Mutation steps on an antibody Fv against an NYN domain-containing protein

The target is an NYN domain-containing protein from Pseudomonadota.

Target sequence, whose residues carry no prefix: MAKIDNKPTPTPISTPDEKSPSTVTYRDLAFKSRTLVLADGRNFAVAQGRIQTGDSALIAFLEKHPEFQREFDSAAGA

Starting Fv, with heavy (H:) and light (L:) chains each numbered sequentially: VH: QVQLVESGAEVKKPGSSVKVSCKASGGTSSTYYLSWVRQAPGRGLEWMGRFESYLDKANYAQNFPGRVTITADKSTSTVYMELRSLTSDDTAVYYCARFDYRRNSEVWGQGTMVTVSS VL: AIRMTQSPSTLSASVGDRVTITCRASQTEDAIFAWYQQKPGKAPKLLIYDDRPSQSGVPSRFSGSGSGTEFTLTISSLQPDDFATYYCQQDVGLYRATFGQGTRLEIK

Co-folded model of the target and the binder:
Amino acid sequence: MAKIDNKPTPTPISTPDEKSPSTVTYRDLAFKSRTLVLADGRNFAVAQGRIQTGDSALIAFLEKHPEFQREFDSAAGA
Amino acid sequence: QVQLVESGAEVKKPGSSVKVSCKASGGTSSTYYLSWVRQAPGRGLEWMGRFESYLDKANYAQNFPGRVTITADKSTSTVYMELRSLTSDDTAVYYCARFDYRRNSEVWGQGTMVTVSS
Amino acid sequence: AIRMTQSPSTLSASVGDRVTITCRASQTEDAIFAWYQQKPGKAPKLLIYDDRPSQSGVPSRFSGSGSGTEFTLTISSLQPDDFATYYCQQDVGLYRATFGQGTRLEIK
Repeated sequence: MAKIDNKPTPTPISTPDEKSPSTVTYRDLAFKSRTLVLADGRNFAVAQGRIQTGDSALIAFLEKHPEFQREFDSAAGA
Repeated sequence: QVQLVESGAEVKKPGSSVKVSCKASGGTSSTYYLSWVRQAPGRGLEWMGRFESYLDKANYAQNFPGRVTITADKSTSTVYMELRSLTSDDTAVYYCARFDYRRNSEVWGQGTMVTVSS
Repeated sequence: AIRMTQSPSTLSASVGDRVTITCRASQTEDAIFAWYQQKPGKAPKLLIYDDRPSQSGVPSRFSGSGSGTEFTLTISSLQPDDFATYYCQQDVGLYRATFGQGTRLEIK
């Protein structure tokens, strides 16, 4: 169930000193479960109100999406 | 900071249509979700539909089949709700409400009383 | 079709009481629940969307919880400003939102 007509975003550029990217987690503020479809046709699932990914195109898409918000480790951000 | 001002009260005859406006001021975000909710005197809240600025799209409650149209004019920051084929059961206060998911905040208009009587 | 049943319909309570209002959906959907407060002659006010208090300044005594088909609004210590009508809402995203019939919370 997709409710999105979204454009892909450019791939971010990593620096050499960056730690190996782990996955990042986004909270879906609007749905507990849905399928996201990117402009390139790839599908990604939101489950239990969350989506976790290391895919740079999906990250860029989610960062711009008004219904998603990146979650940070609260112990690290305190 | 966002404020919503709705158009004034209306008295309508059965079979006619009403178009209520909801003008936003004080906010400049182009990303918002605006719902229309009505309330008959002494009754509960009834969701009618929602406009999504991000997708430029409206979705409607099933209990108003073909009777509701929601449109937006971005140049005036105004969203409209038109309800057609009015009956006395449509007598209610009509509210607009603007929601921002990331801020988890919602602002309501003051309500527009629509009275349908012969 | 989702039906929302809110209980109780009317609740009499005293200042300082702990109050709970329950909302049940007729079936589970992966939906968001919300809670609203409305005072006579005023527009409704969002209290809680999902598990998140509204940014419009909701007192910490208001909390929402639940899972599956049953969701609860709790007011931990009732204050004079809390006497109002409360509505739950099930929001299935862009397709459908449904309000419960309301609970009138009145002074005992």

All structures and binding outcomes here are computed, not measured.

Step 1. L:Ala31Met and L:Asp51Glu, placed in the starting design, shift predicted binding very unfavorably. L:Ala31 only grazes Lys32, while L:Asp51 forms a salt bridge with Arg27. The variant cannot be placed reliably on the target. Glutamate keeps the charge, so the extra length of either new side chain may be the problem.

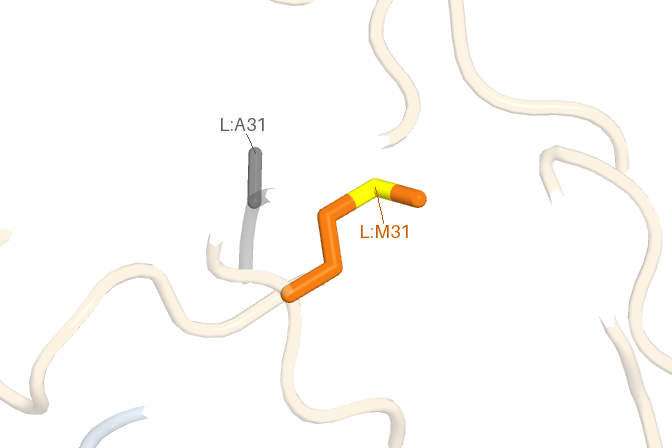
L:Ala31Met, with the old side chain gray and the new one orange; target residues, blue in close-ups, are too distant to appear here. Only one of the repeated predictions is pictured each time, with dashes for its possible hydrogen bonds; some don't hold up in repeat predictions, and the text doesn't count them.

Step 2. The H:Tyr54Phe, L:Asp91Thr, L:Leu94Gly variant is predicted to bind more avidly than the starting design. H:Phe54 rests against His65 and Pro66 as tyrosine did, L:91 stays off the target, and L:94 gives up a faint touch on Phe31. Elsewhere, L:Ile32 now meets Ala30, L:Tyr49 hydrogen-bonds to the Leu29 backbone, and L:Gly93 bonds backbone to backbone with Ala30. The new glycine may let its loop settle closer, though no mutation is isolated. All three carry forward.

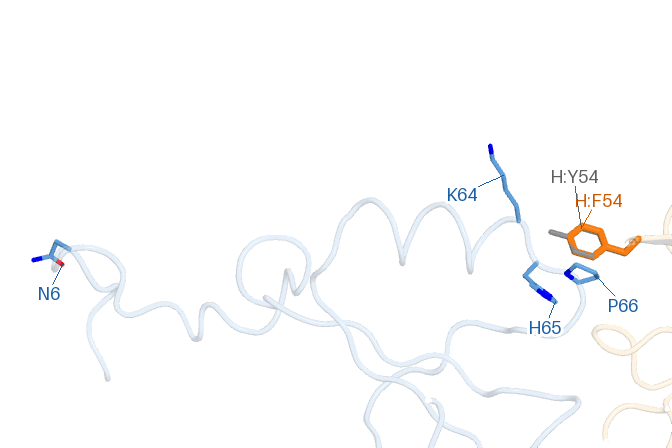
H:Tyr54Phe beside target Lys64, His65 and Pro66.

Step 3. In the H:Leu34Ile, L:Ser54Pro variant, the modelled bond with the target is stronger than in the best design so far. Neither position holds a target contact before or after, but L:Arg52 gains packing against Leu29. Any benefit is probably indirect, perhaps through loop shape. Both mutations are kept.

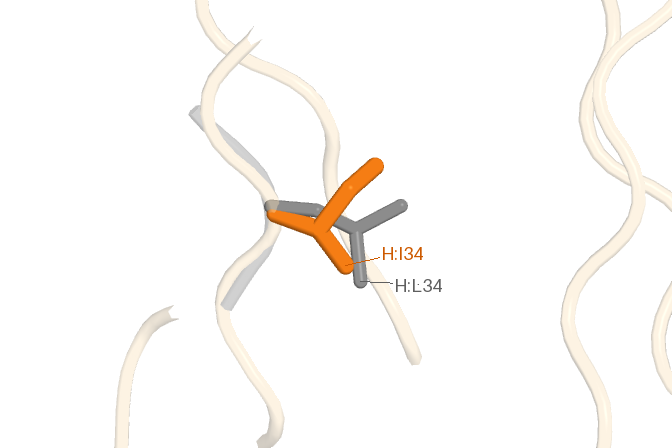
H:Leu34Ile, with the old binder laid onto the new pose and no target residue near enough to draw.

Step 4. The H:Ser29Phe, H:Tyr101Leu, L:Tyr95Thr variant is expected to show weaker binding than the best design so far. H:Tyr101 lies across Leu29, Ala30 and Glu67, whereas leucine misses Ala30 here. L:Thr95 loses the tyrosine's contact with Phe31, and H:Tyr33 stops packing against Glu67. H:29 remains out of contact. Reduced aromatic coverage is a plausible cause, and the variant is dropped.

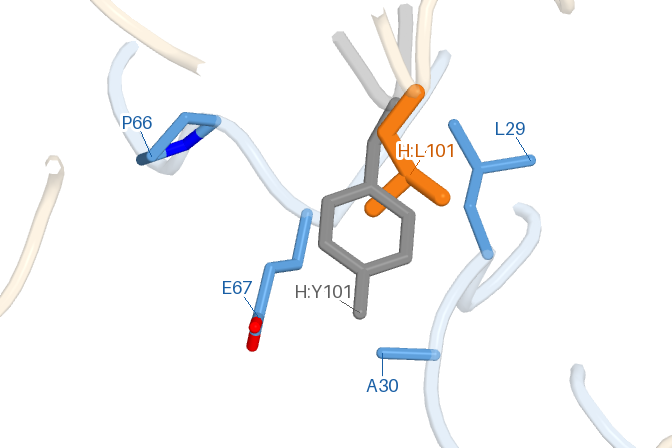
H:Tyr101Leu with target Leu29, Ala30, Pro66 and Glu67.

Step 5. Comment on H:Tyr33Thr, H:Phe54Ser and L:Tyr49Pro: together they seem to hurt predicted binding badly. Beforehand, H:Tyr33 presses on Pro66 and Glu67 and hydrogen-bonds to the latter, H:Phe54 covers His65 and Pro66, and L:Tyr49 bonds to the Leu29 backbone. No dependable pose emerges afterward, possibly because the smaller replacements cannot span those gaps. None is retained.

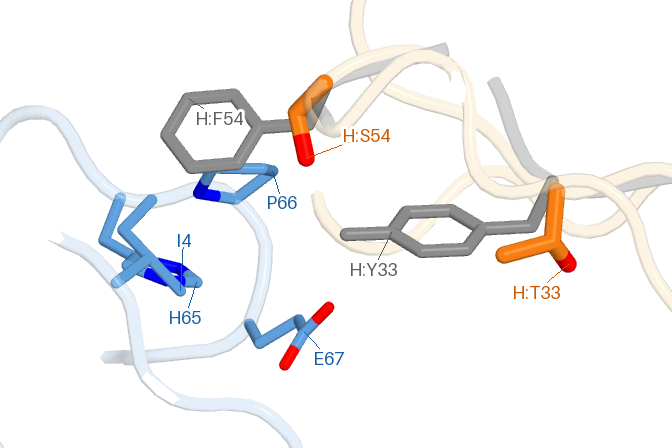
H:Phe54Ser and H:Tyr33Thr, laid onto the earlier pose, near target His65, Pro66 and Glu67.

Step 6. H:Tyr101Asn, L:Arg52Asp and L:Tyr95Ala, placed in the best design so far, shift computed binding very unfavorably. They remove the rings lying against Leu29, Ala30, Glu67 and Phe31, along with an arginine that touches Arg27 and Leu29. An acid might seem a better neighbor for Arg27, but any charge benefit fails to rescue this combination, whose pose is uncertain. It is discarded.

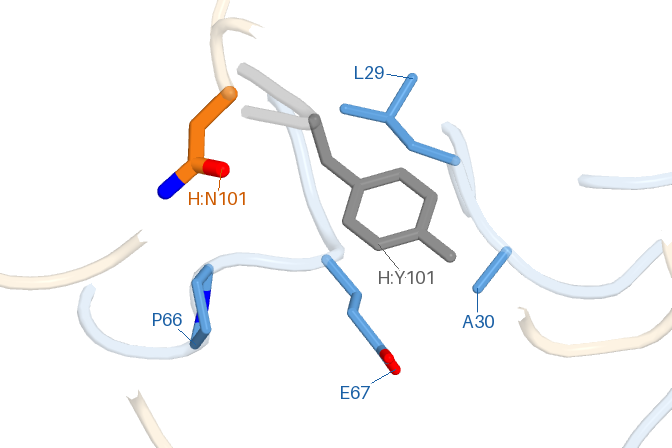
H:Tyr101Asn with target Leu29, Ala30, Pro66 and Glu67.

Step 7. The L:Asp30Tyr, L:Asp51Ile, L:Tyr95Trp variant is predicted to bind far less avidly than the best design so far. The original residues meet Lys32 and Ser33, Arg27, and Phe31, respectively. The variant has no trustworthy pose and is set aside. Losing two acids beside basic target residues probably costs attraction, and the larger rings may also crowd the site.

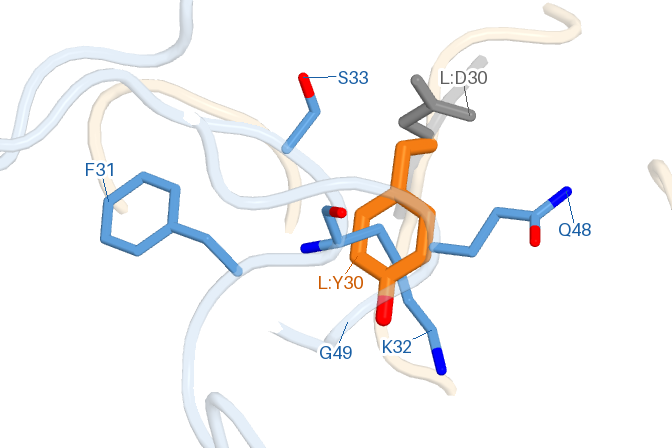
L:Asp30Tyr, laid onto the earlier pose, near target Phe31, Lys32 and Ser33.

Step 8. In the H:Tyr101Leu, L:Arg52Lys, L:Tyr95Phe variant, the predicted bond is weaker than in the best design so far. H:101 trades its packing for a hydrogen bond from its backbone to Gln69. L:Lys52 only brushes Arg27, Leu29 and Gln69, and L:Phe95 lets go of Phe31. H:Phe54 exchanges His65 for Glu67, and H:Arg102 loses its bond to the Glu63 backbone. Together, these modest substitutions appear to loosen the fit, and they are not kept.

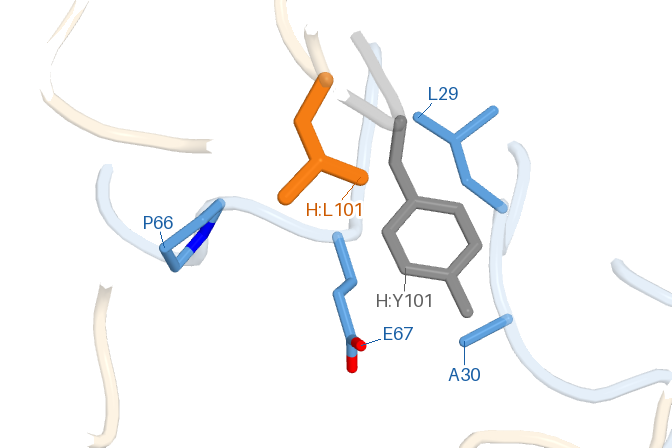
H:Tyr101Leu among target Leu29, Ala30, Pro66 and Glu67.

Step 9. The H:Phe54Gln, H:Tyr101Met, H:Arg102Tyr variant is expected to show much weaker binding than the best design so far. H:Gln54 keeps Pro66 but loses His65, while H:Met101 retains the tyrosine's partners. H:Arg102 hydrogen-bonds to the backbones of Leu62, Glu63, His65 and Phe68, whereas H:Tyr102 contacts only Gln69. Arginine suits the exposed carbonyls at a helix end, so its loss is the likeliest cause. The variant is dropped.

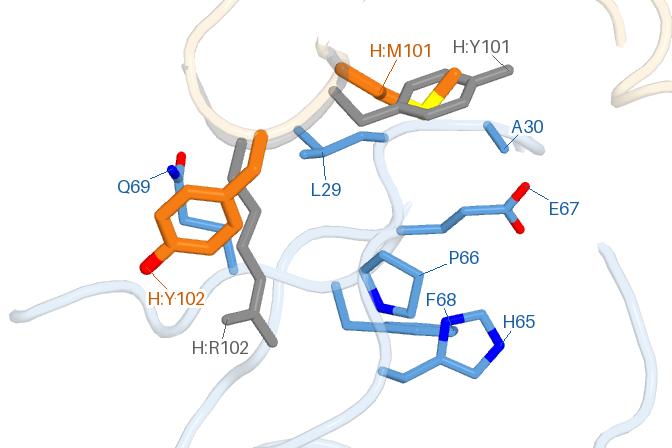
H:Arg102Tyr and H:Tyr101Met with target Leu29, Ala30 and His65 through Gln69.

Step 10. Comment on H:Tyr33Phe and L:Tyr95Pro: the pair seems to hurt modelled binding severely. H:Phe33 still sits against Pro66 and Glu67 but lacks the hydroxyl that bonds to Glu67. L:Pro95 scarcely reaches Phe31, where tyrosine made steady contact. Either loss could matter, and proline may also distort its loop. Neither mutation stays.

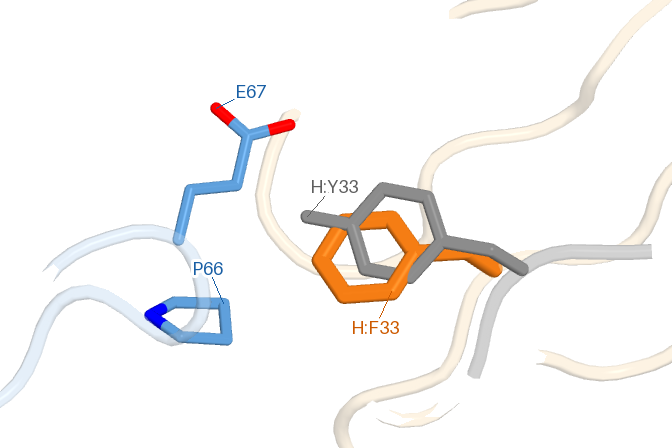
H:Tyr33Phe beside target Pro66 and Glu67.

Step 11. H:Tyr101Leu, H:Arg102Asp and L:Asp51His, placed in the best design so far, shift expected binding very unfavorably. They replace the ring over Leu29, Ala30 and Glu67, the arginine at the helix end, and a salt-bridge partner of Arg27. The new contacts cannot be read from so uncertain a pose, but aspartate cannot donate arginine's hydrogen bonds and may be repelled by Glu63 and Glu67. The set is discarded.

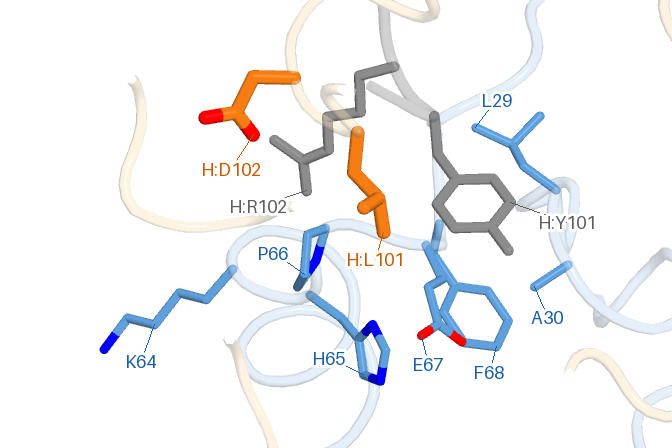
H:Arg102Asp and H:Tyr101Leu, laid onto the earlier pose, with target Leu29, Ala30 and Lys64 through Phe68.

Step 12. The H:Thr31Ser, H:Leu55Glu, L:Tyr49Arg variant is predicted to bind about as well as the best design so far. H:Ser31 preserves the contact with Pro66, and L:Arg49 the hydrogen bond to the Leu29 backbone. H:Glu55 newly grazes His65, and L:Asp30 gains a hydrogen bond to Ser33. The replacements appear to do much the same work as the originals and are not carried forward.

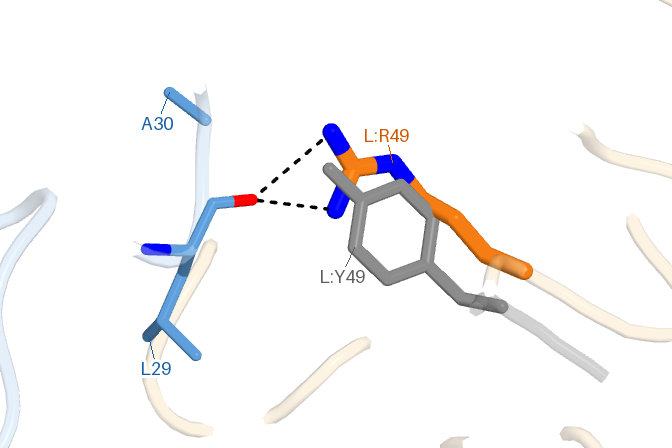
L:Tyr49Arg beside target Leu29 and Ala30.

Step 13. In the H:Ser29Phe, H:Phe54Tyr, H:Asp100Glu variant, the computed bond is stronger than in the best design so far. H:54 returns to tyrosine and still covers His65 and Pro66. H:29 and H:100 have no lasting target contact in either form, and L:Asp30 loses its packing against Lys32. The contacts do not explain the gain. All three mutations are kept.

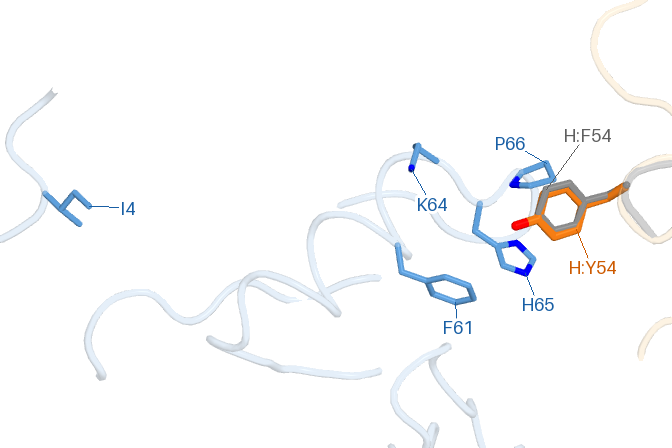
H:Phe54Tyr with target Phe61, Lys64, His65 and Pro66.

Step 14. The H:Tyr54Phe, H:Tyr101Leu, H:Arg102Lys variant is expected to show weaker binding than the best design so far. H:Phe54 swaps His65 for Glu67, and H:Leu101 misses Ala30. H:Lys102 still bonds to the His65 and Phe68 backbones, but the links to Glu63 and Gln69 disappear. So do the packing of H:Tyr33 with Glu67 and of L:Val92 with Phe31, and the L:Gly93 bond to Ala30. Lysine seems only a partial substitute for arginine. The variant is dropped.

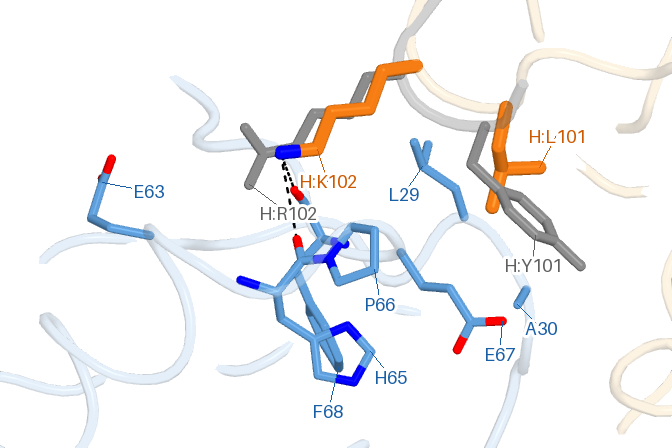
H:Arg102Lys and H:Tyr101Leu with target Leu29, Ala30, Glu63 and His65 through Phe68.

Step 15. Comment on H:Tyr101Leu, L:Asp51Gln and L:Gly93Phe: together they seem to hurt predicted binding greatly. Leucine keeps the tyrosine's partners this time, but L:Gln51 loses the Arg27 salt bridge, and L:Phe93 gives up the Ala30 backbone bond for a glancing touch on Phe31. The pose shifts, H:Arg102 releases Glu63 and His65, and L:Arg52 no longer rests on Arg27. The light-chain losses may be what unseats the binder. None is kept.

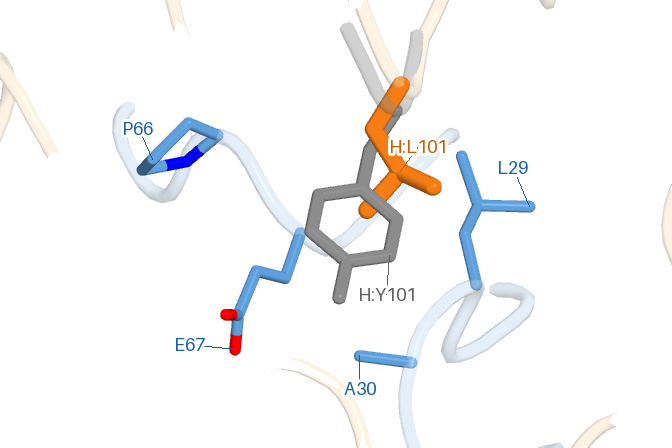
H:Tyr101Leu near target Leu29, Ala30, Pro66 and Glu67.

The best design overall comes from step 13 and is predicted to bind far better than the start, with a confidently modelled interface. It carries H:Ser29Phe, H:Leu34Ile, H:Asp100Glu, L:Ser54Pro, L:Asp91Thr and L:Leu94Gly.

Final sequences: VH: QVQLVESGAEVKKPGSSVKVSCKASGGTFSTYYISWVRQAPGRGLEWMGRFESYLDKANYAQNFPGRVTITADKSTSTVYMELRSLTSDDTAVYYCARFEYRRNSEVWGQGTMVTVSS VL: AIRMTQSPSTLSASVGDRVTITCRASQTEDAIFAWYQQKPGKAPKLLIYDDRPPQSGVPSRFSGSGSGTEFTLTISSLQPDDFATYYCQQTVGGYRATFGQGTRLEIK

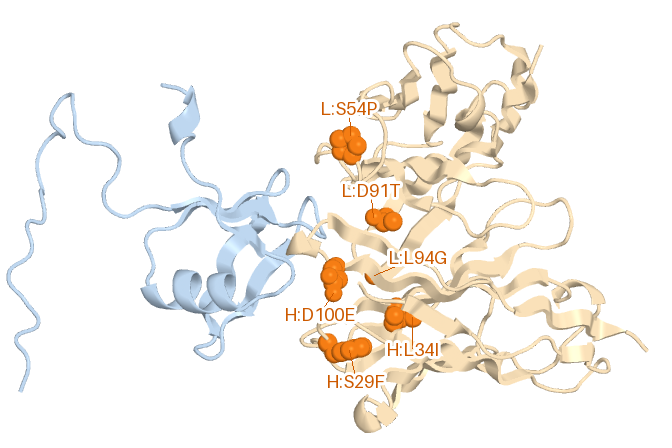
The final complex, with the target pale blue, the binder pale orange and side chains that differ from the start as orange spheres.

Against this target, the predictions favor arginine at H:102 to bond with the backbone around the helix end, tyrosine at H:33 to hydrogen-bond with Glu67, and tyrosine or phenylalanine at H:54 over His65 and Pro66. They favor tyrosine at H:101, bridging Leu29 and Ala30 to Glu67, and at L:95, against Phe31. Aspartates at L:50 and L:51 meet the basic patch of Arg27 and Lys32, while glycine at L:93 and a hydrogen-bond donor at L:49 engage the Ala30 and Leu29 backbones.

The predictions disfavor shrinking the contact aromatics or replacing H:Arg102 or L:Asp51, even with residues of the same charge. Because the mutations come in groups, each of these preferences is an inference. The favored route is to preserve the contacting side chains and vary the loop residues around them, since none of the six retained substitutions makes steady contact with the target itself.